# Substitutions in a minibinder for a DUF6968 family protein

The target is a DUF6968 family protein from Burkholderiales.

Target sequence: MPRTALRRIIAKRTYDLAAESGTGSRPVTLAISEPQREPGSGSYRCFYRIAGLQYPVLRYAAGADAVQALLLATVNAASLLYTSDEWKQGRLTQHGSRNLDLPAISRVFGEAVPDKTLELVV

Starting binder sequence: MSFAEKVKKNPKGKVRFELKNGTKVEIDIKNGILTPLGIDIVEVAVKKFDKSGNKIAKFILDLPLEVLEKVVEKAKQ

A model of the two together, with the target as the first chain:
Amino acid sequence: MPRTALRRIIAKRTYDLAAESGTGSRPVTLAISEPQREPGSGSYRCFYRIAGLQYPVLRYAAGADAVQALLLATVNAASLLYTSDEWKQGRLTQHGSRNLDLPAISRVFGEAVPDKTLELVV
Amino acid sequence: MSFAEKVKKNPKGKVRFELKNGTKVEIDIKNGILTPLGIDIVEVAVKKFDKSGNKIAKFILDLPLEVLEKVVEKAKQ
């Protein structure tokens, strides 16, 4: 039994997924739960659920406080939606727009300085 | 081989870059690839440090590999 079932939803939004045939649409839902402090660690987890695409998603982001965890979960959901095949195919929209009105990943990292100080260790 | 392909073969590594305000960012790619919605993602731990080297943030999120690749490419420019 998952201890992280989405029990306390604090925000929910529905997007439109057009059928590949071009006739009709179905809902895609994003639900975000109340951020909760993890006992013993002091970090906060914020779970989110995406339903109505190929597979249901139930995942979380973690931060130092409830606000950060909520923001991270929202950005995480945006990242999955914007990289989905459905969105790339132009079938996933909000009120007819491919703009899903979710915060960009840059809110998490800030603006990087393009320079030679980048070190990638793979 | 692309960055994403390299990570798929060995899903470990660190990415470091500096922000315009002098904050240093370290992204630690955790072991393992997940594929929700057919999207390859990695769970990452992110740390931010101020100019003096003090850690000022630590958080965890999932990143699609194509998003992480864009972050890396942007930082190389």

All structures and binding effects here are model predictions, so experiments might show something different.

## Trial 1

What does L19M+L63S do to the binder's affinity for the target?

It lowers the predicted affinity. In the binder's first strand, L19 lies along target residues F109 to A112, whereas methionine keeps only G110. In the fourth strand, L63 rests against the target's I105 and F109, which the small, polar serine only grazes. Poorer cover of this hydrophobic patch is the likely cost, and the starting binder remains the working design.

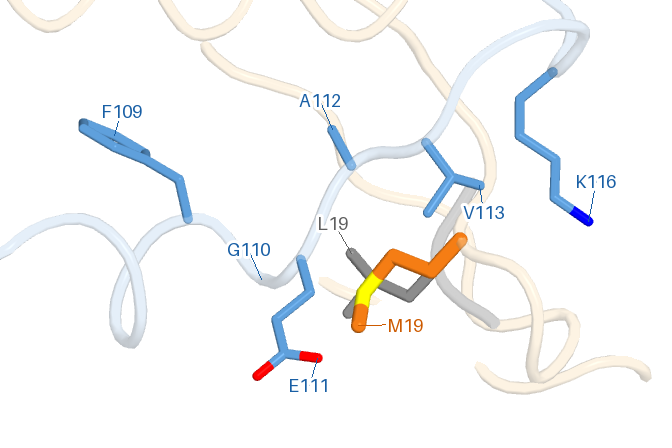
Binder L19M near target F109 to V113, with the old side chain gray, the new one orange and target residues blue. Each close-up shows one of several predicted models, with close polar atoms joined by dashes; the text goes by what most predictions agree on, which may be fewer bonds.

## Trial 2

Is K14R+E66M worth making in the binder?

Probably not; binding is predicted to fall sharply. The first strand loses its backbone hydrogen bond from position 14 to target V121, along with those to V113 and E111. In the second helix, methionine still touches target T83 but cannot form E66's salt bridge with K88. Either substitution could be responsible.

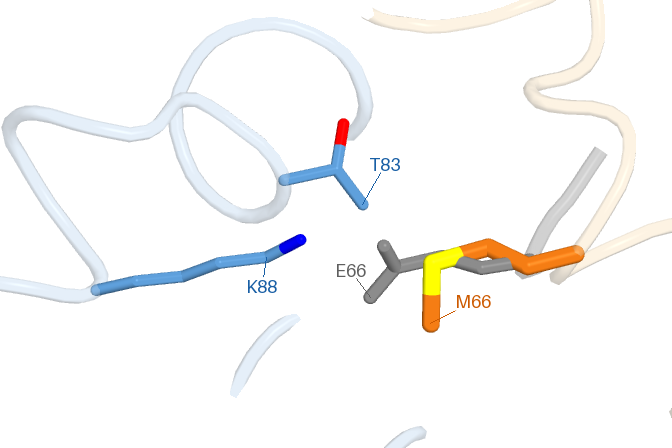
Binder E66M beside target T83 and K88.

## Trial 3

With F3Y+I41R, would the binder hold onto the target more firmly?

Yes, a firmer hold is predicted, and this becomes the working design. In the first helix, tyrosine meets target L120 as phenylalanine does. In the third strand, position 41 shifts its packing from target R59 to L80, while binder I33 gains contact with R59, and T35 and P36 with Y55. This loop packing may outweigh placing the new arginine near the like-charged R59.

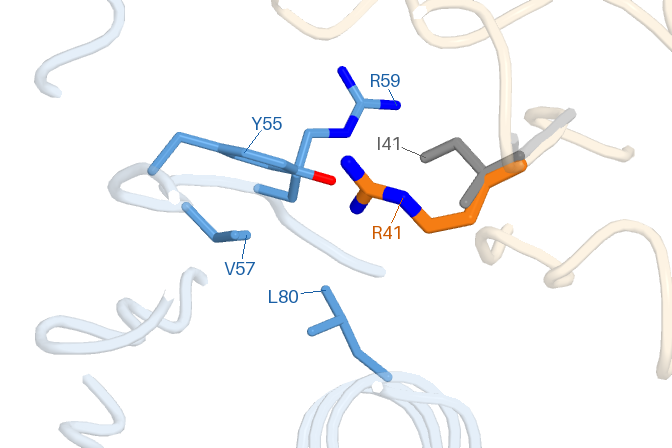
Binder I41R among target Y55, V57, R59 and L80.

## Trial 4

Does L61F+V71Y weaken or strengthen binding to the target?

It strengthens predicted binding, and both substitutions join the working design. In the fourth strand, L61 only skims the target, while phenylalanine nestles among target L72, V75, N76, I105, V108 and F109. In the second helix, tyrosine keeps valine's contact with F109, reaches A112 and hydrogen-bonds to the G110 backbone. Both rings plausibly fill space that smaller side chains leave open.

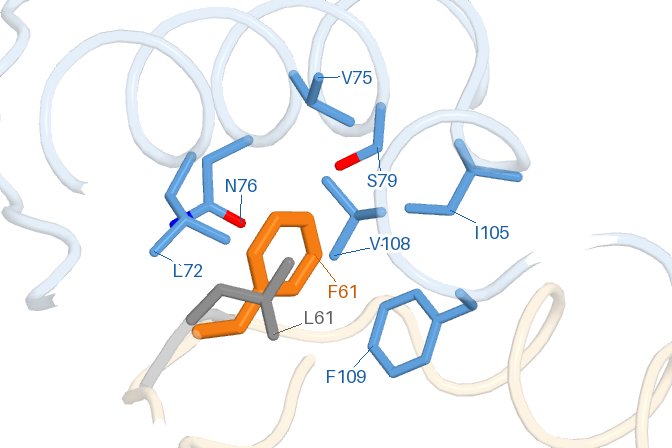
Binder L61F among target L72, V75, N76, I105, V108 and F109.

## Trial 5

Would you expect R16T+I27Q to destabilise the binder–target complex?

Yes, it is predicted to be far less stable. In the working design, first-strand R16 pairs with target E119 through both backbone and charge, and second-strand I27 leans on target F109. Threonine removes the charge and glutamine puts a polar group at a hydrophobic contact. The variant cannot be placed reliably on the target, so these explanations are tentative.

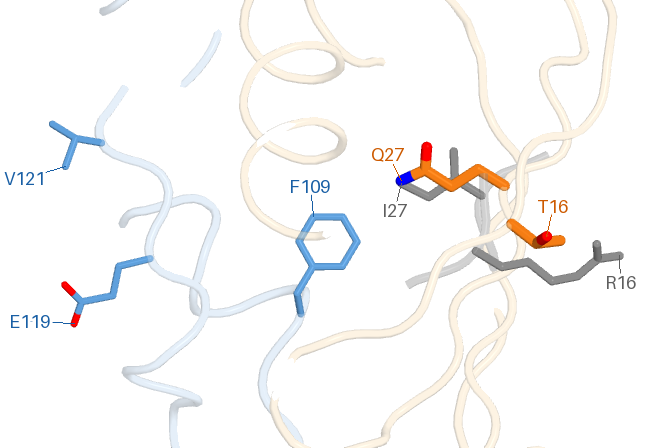
Binder R16T+I27Q with target F109, E119 and V121.

## Trial 6

Is binding to the target preserved, improved or reduced following Y71L+K76H?

Predicted binding is reduced. Both positions lie in the binder's second helix. Leucine gives up tyrosine's packing against target F109 and its hydrogen bond to G110, only brushing A112. Histidine loses lysine's contact with target L118. The helix seems less well anchored.

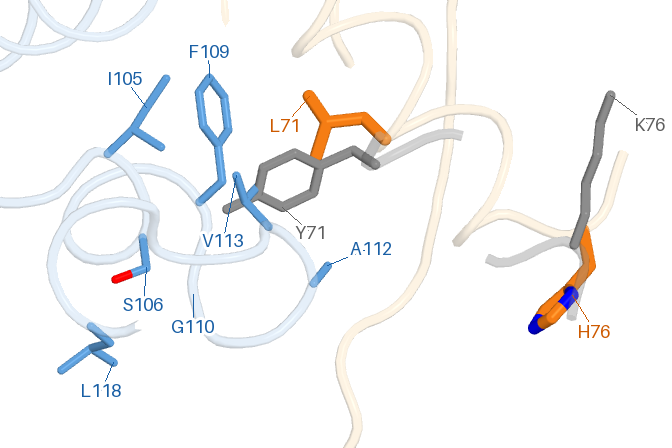
Binder Y71L+K76H near target F109, G110, A112 and L118.

## Trial 7

What does F61L+E66M do to affinity?

It lowers the computed affinity. Back at leucine, binder position 61 retains target N76 but loses its close hydrophobic contacts. M66 touches target T83 and K88 without the salt bridge. The result fits a preference for a ring at 61, although the missing charge may also matter.

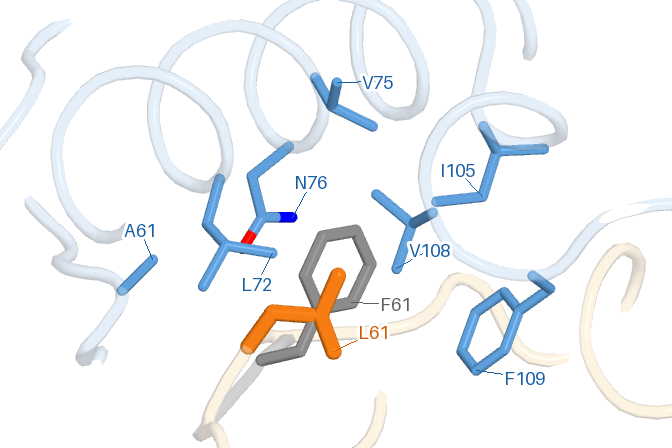
Binder F61L among target L72, V75, N76, I105 and F109.

## Trial 8

Would K48F+Y71I be worthwhile?

Probably not; binding is predicted to fall. Third-strand K48 hydrogen-bonds to the backbone of target V108, and phenylalanine trades that bond for contact with F109. Isoleucine at 71 keeps F109 but loses A112 and the bond to G110. Hydrophobic contact alone apparently does not replace these polar links.

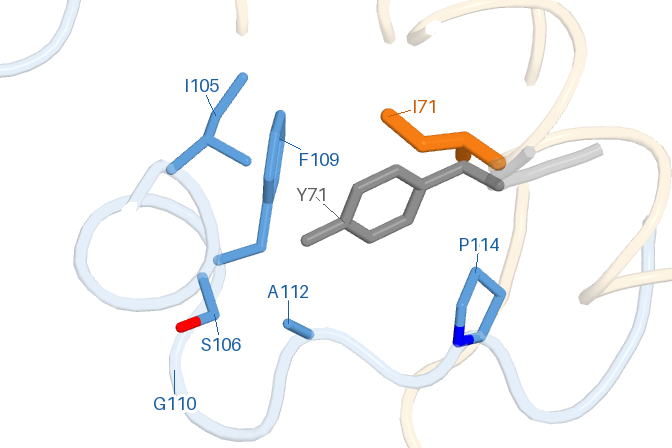
Binder Y71I beside target F109, G110 and A112.

## Trial 9

Would a binder carrying Y3V+P36Y grip the target more firmly?

No, the modelled grip is much weaker. The short valine loses target L120, while loop position 36 moves from target Y55 to V57, R59 and L80. The binder's first strand also loses backbone bonds to E119 and V121, suggesting that the new loop contacts come with a poorer fit elsewhere.

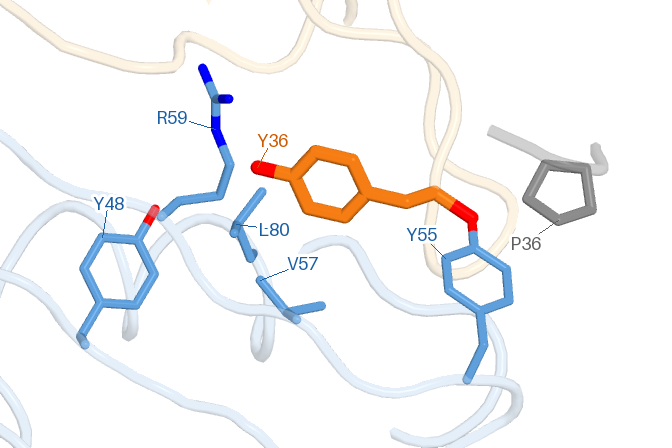
Binder P36Y near target Y55, V57, R59 and L80, with the old binder laid onto the new pose.

## Trial 10

Does D40E+D62S strengthen or weaken binding?

It greatly weakens predicted binding. The binder's loop residue D40 has only a glancing contact with target Y55, whereas fourth-strand D62 forms a salt bridge with R59 and a backbone hydrogen bond to N76. Losing the charge at 62 is a plausible cause, but no dependable bound structure emerges to check this against.

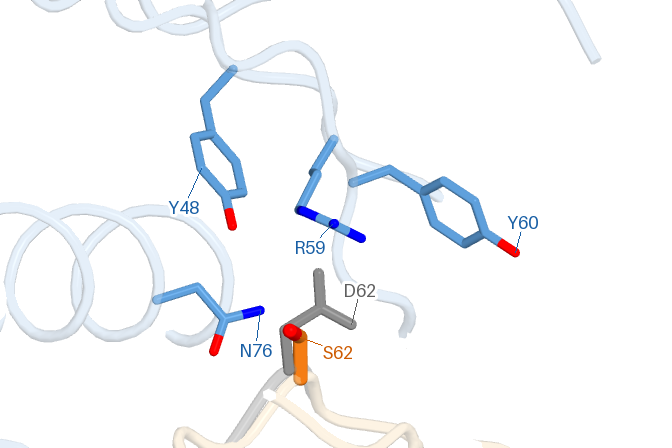
Binder D62S with target Y48, R59, Y60 and N76.

## Trial 11

Is L19Y+F59K likely to destabilise the complex?

Yes, a large loss of stability is predicted. Fourth-strand F59 sits against the hydrophobic target residues L72, V108 and F109. Lysine touches Q68 and L72 and bonds to the V108 backbone, but gives up F109. Tyrosine at 19 keeps F109 and exchanges G110 for E111, V113 and P114. Placing a charge in a hydrophobic site may cost more than these new contacts return.

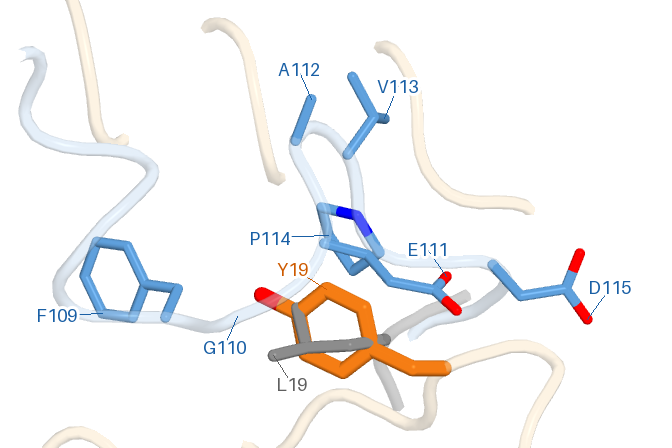
Binder L19Y alongside target F109 to D115.

## Trial 12

After I27T+D62T, is binding preserved, improved or reduced?

It is predicted to be greatly reduced. Threonine at 27 no longer reaches target F109. At 62 it keeps the backbone bond to N76, which needs no particular side chain, but loses the salt bridge with R59. Contacts with target L120 and V121 also disappear, so the damage may extend beyond the substituted sites.

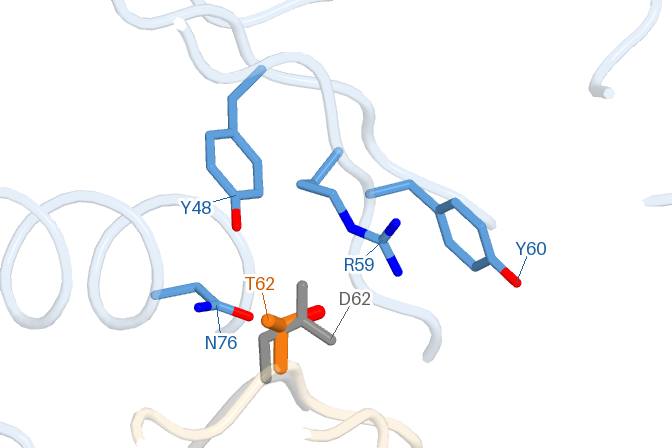
Binder D62T with target Y48, R59, Y60 and N76.

## Trial 13

How does G13V+Y71T affect the binder's affinity?

It lowers the modelled affinity steeply. Loop position 13 hardly meets the target as either residue, while threonine at 71 loses all of tyrosine's steady contacts, and binder F61 parts from target F109. The missing ring is a likely cause, though valine might also strain a loop that suits glycine.

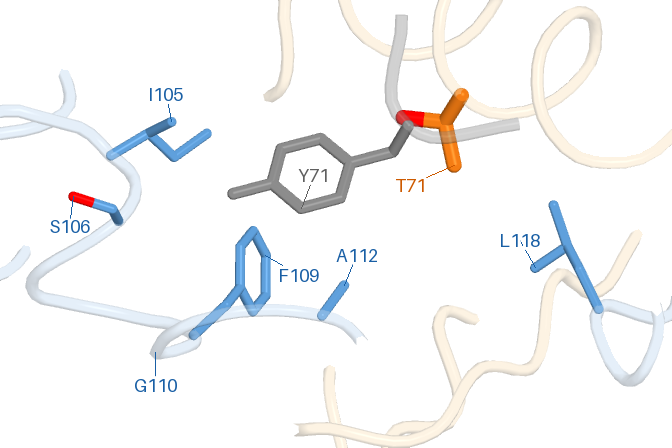
Binder Y71T near target F109, G110 and A112.

## Trial 14

Is there anything to gain from D62Y+K76I?

Probably not; a large drop in binding is expected. Tyrosine at 62 lies against target R59 and L80 and retains the backbone bond to N76, but forms no salt bridge. Isoleucine at 76 loses target L118. Serine, threonine and tyrosine at 62 all accompany large losses, which points to the charge, although none is tested alone.

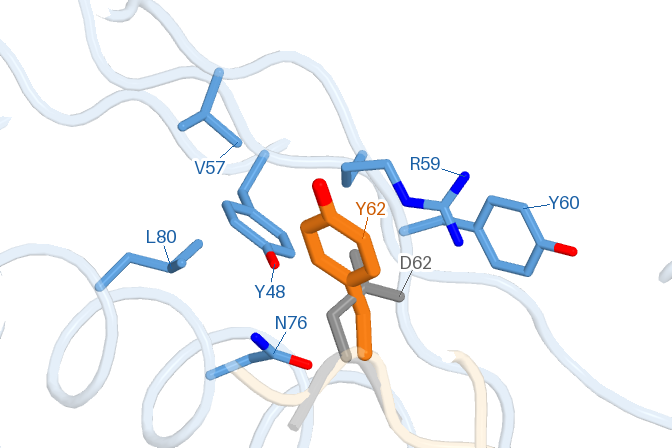
Binder D62Y among target R59, N76 and L80.

## Trial 15

Given G32L+R41I, would the binder hold on more tightly?

No, far less tightly, according to the prediction. Second-strand position 32 has no lasting target contact before or after. Isoleucine at 41 still meets target L80, but the binder's neighbouring loop leaves Q54 and Y55 for L53 and V57. The direct contacts do not explain so large a loss; the loop shift or the loss of a flexible glycine might.

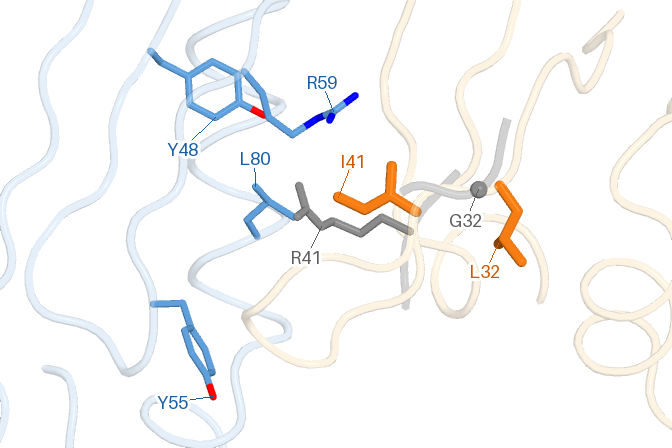
Binder G32L+R41I with target Y48, Y55, R59 and L80.

## Trial 16

Does E18N+A75W weaken or strengthen the interaction?

It weakens the predicted interaction. In the first strand, asparagine removes a like-charge pairing with target D115 and hydrogen-bonds to D115 and V113. In the second helix, tryptophan keeps target L118 but loses alanine's backbone bond to D115. Binder K76 also loses L118, and R16 its backbone bond to E119, perhaps because the bulky ring crowds this region.

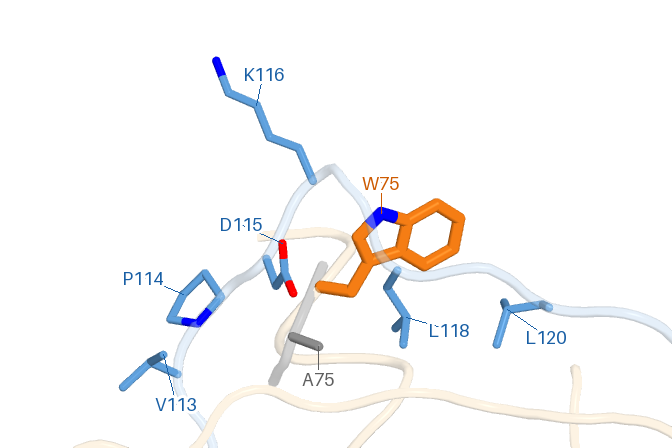
Binder A75W near target D115, L118 and L120.

## The resulting design

The best design overall comes from trial 4. It carries F3Y+I41R+L61F+V71Y and is predicted to bind far better than the starting binder.

Final binder sequence: MSYAEKVKKNPKGKVRFELKNGTKVEIDIKNGILTPLGIDRVEVAVKKFDKSGNKIAKFIFDLPLEVLEKYVEKAKQ

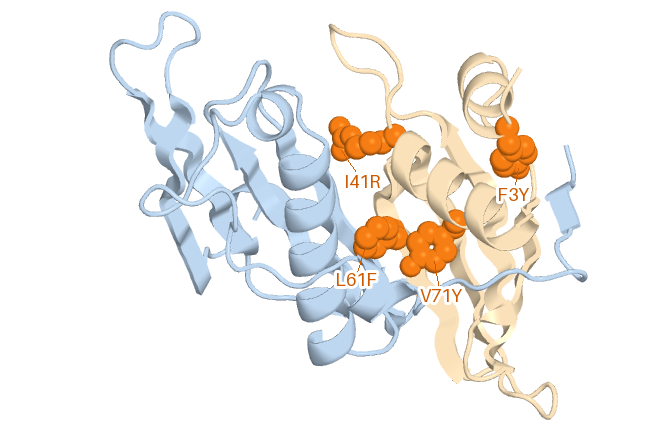
The whole final complex, with the target pale blue, the binder pale orange and the side chains that differ from the start as orange spheres.

## What this target wants from a binder

Because the substitutions come in pairs, preferences at single positions are inferences. The predictions favor hydrophobic cover around target F109, supplied by binder L19, I27, F59, F61, L63 and Y71. Phenylalanine suits position 61, and tyrosine suits 71, where it both packs and hydrogen-bonds.

Around that core, they favor acidic D62 and E66 facing target R59 and K88, basic R16 facing E119, and a hydrogen-bond donor at 48. They also favor keeping the first strand paired with target E119 and V121, an aromatic residue at 3 against L120, and R41 with the nearby loop resting on Y55.

They disfavor shrinking the aromatic anchors, putting polar or charged groups into the hydrophobic patch, removing salt bridges, and adding bulk at binder G13, G32, P36 or A75.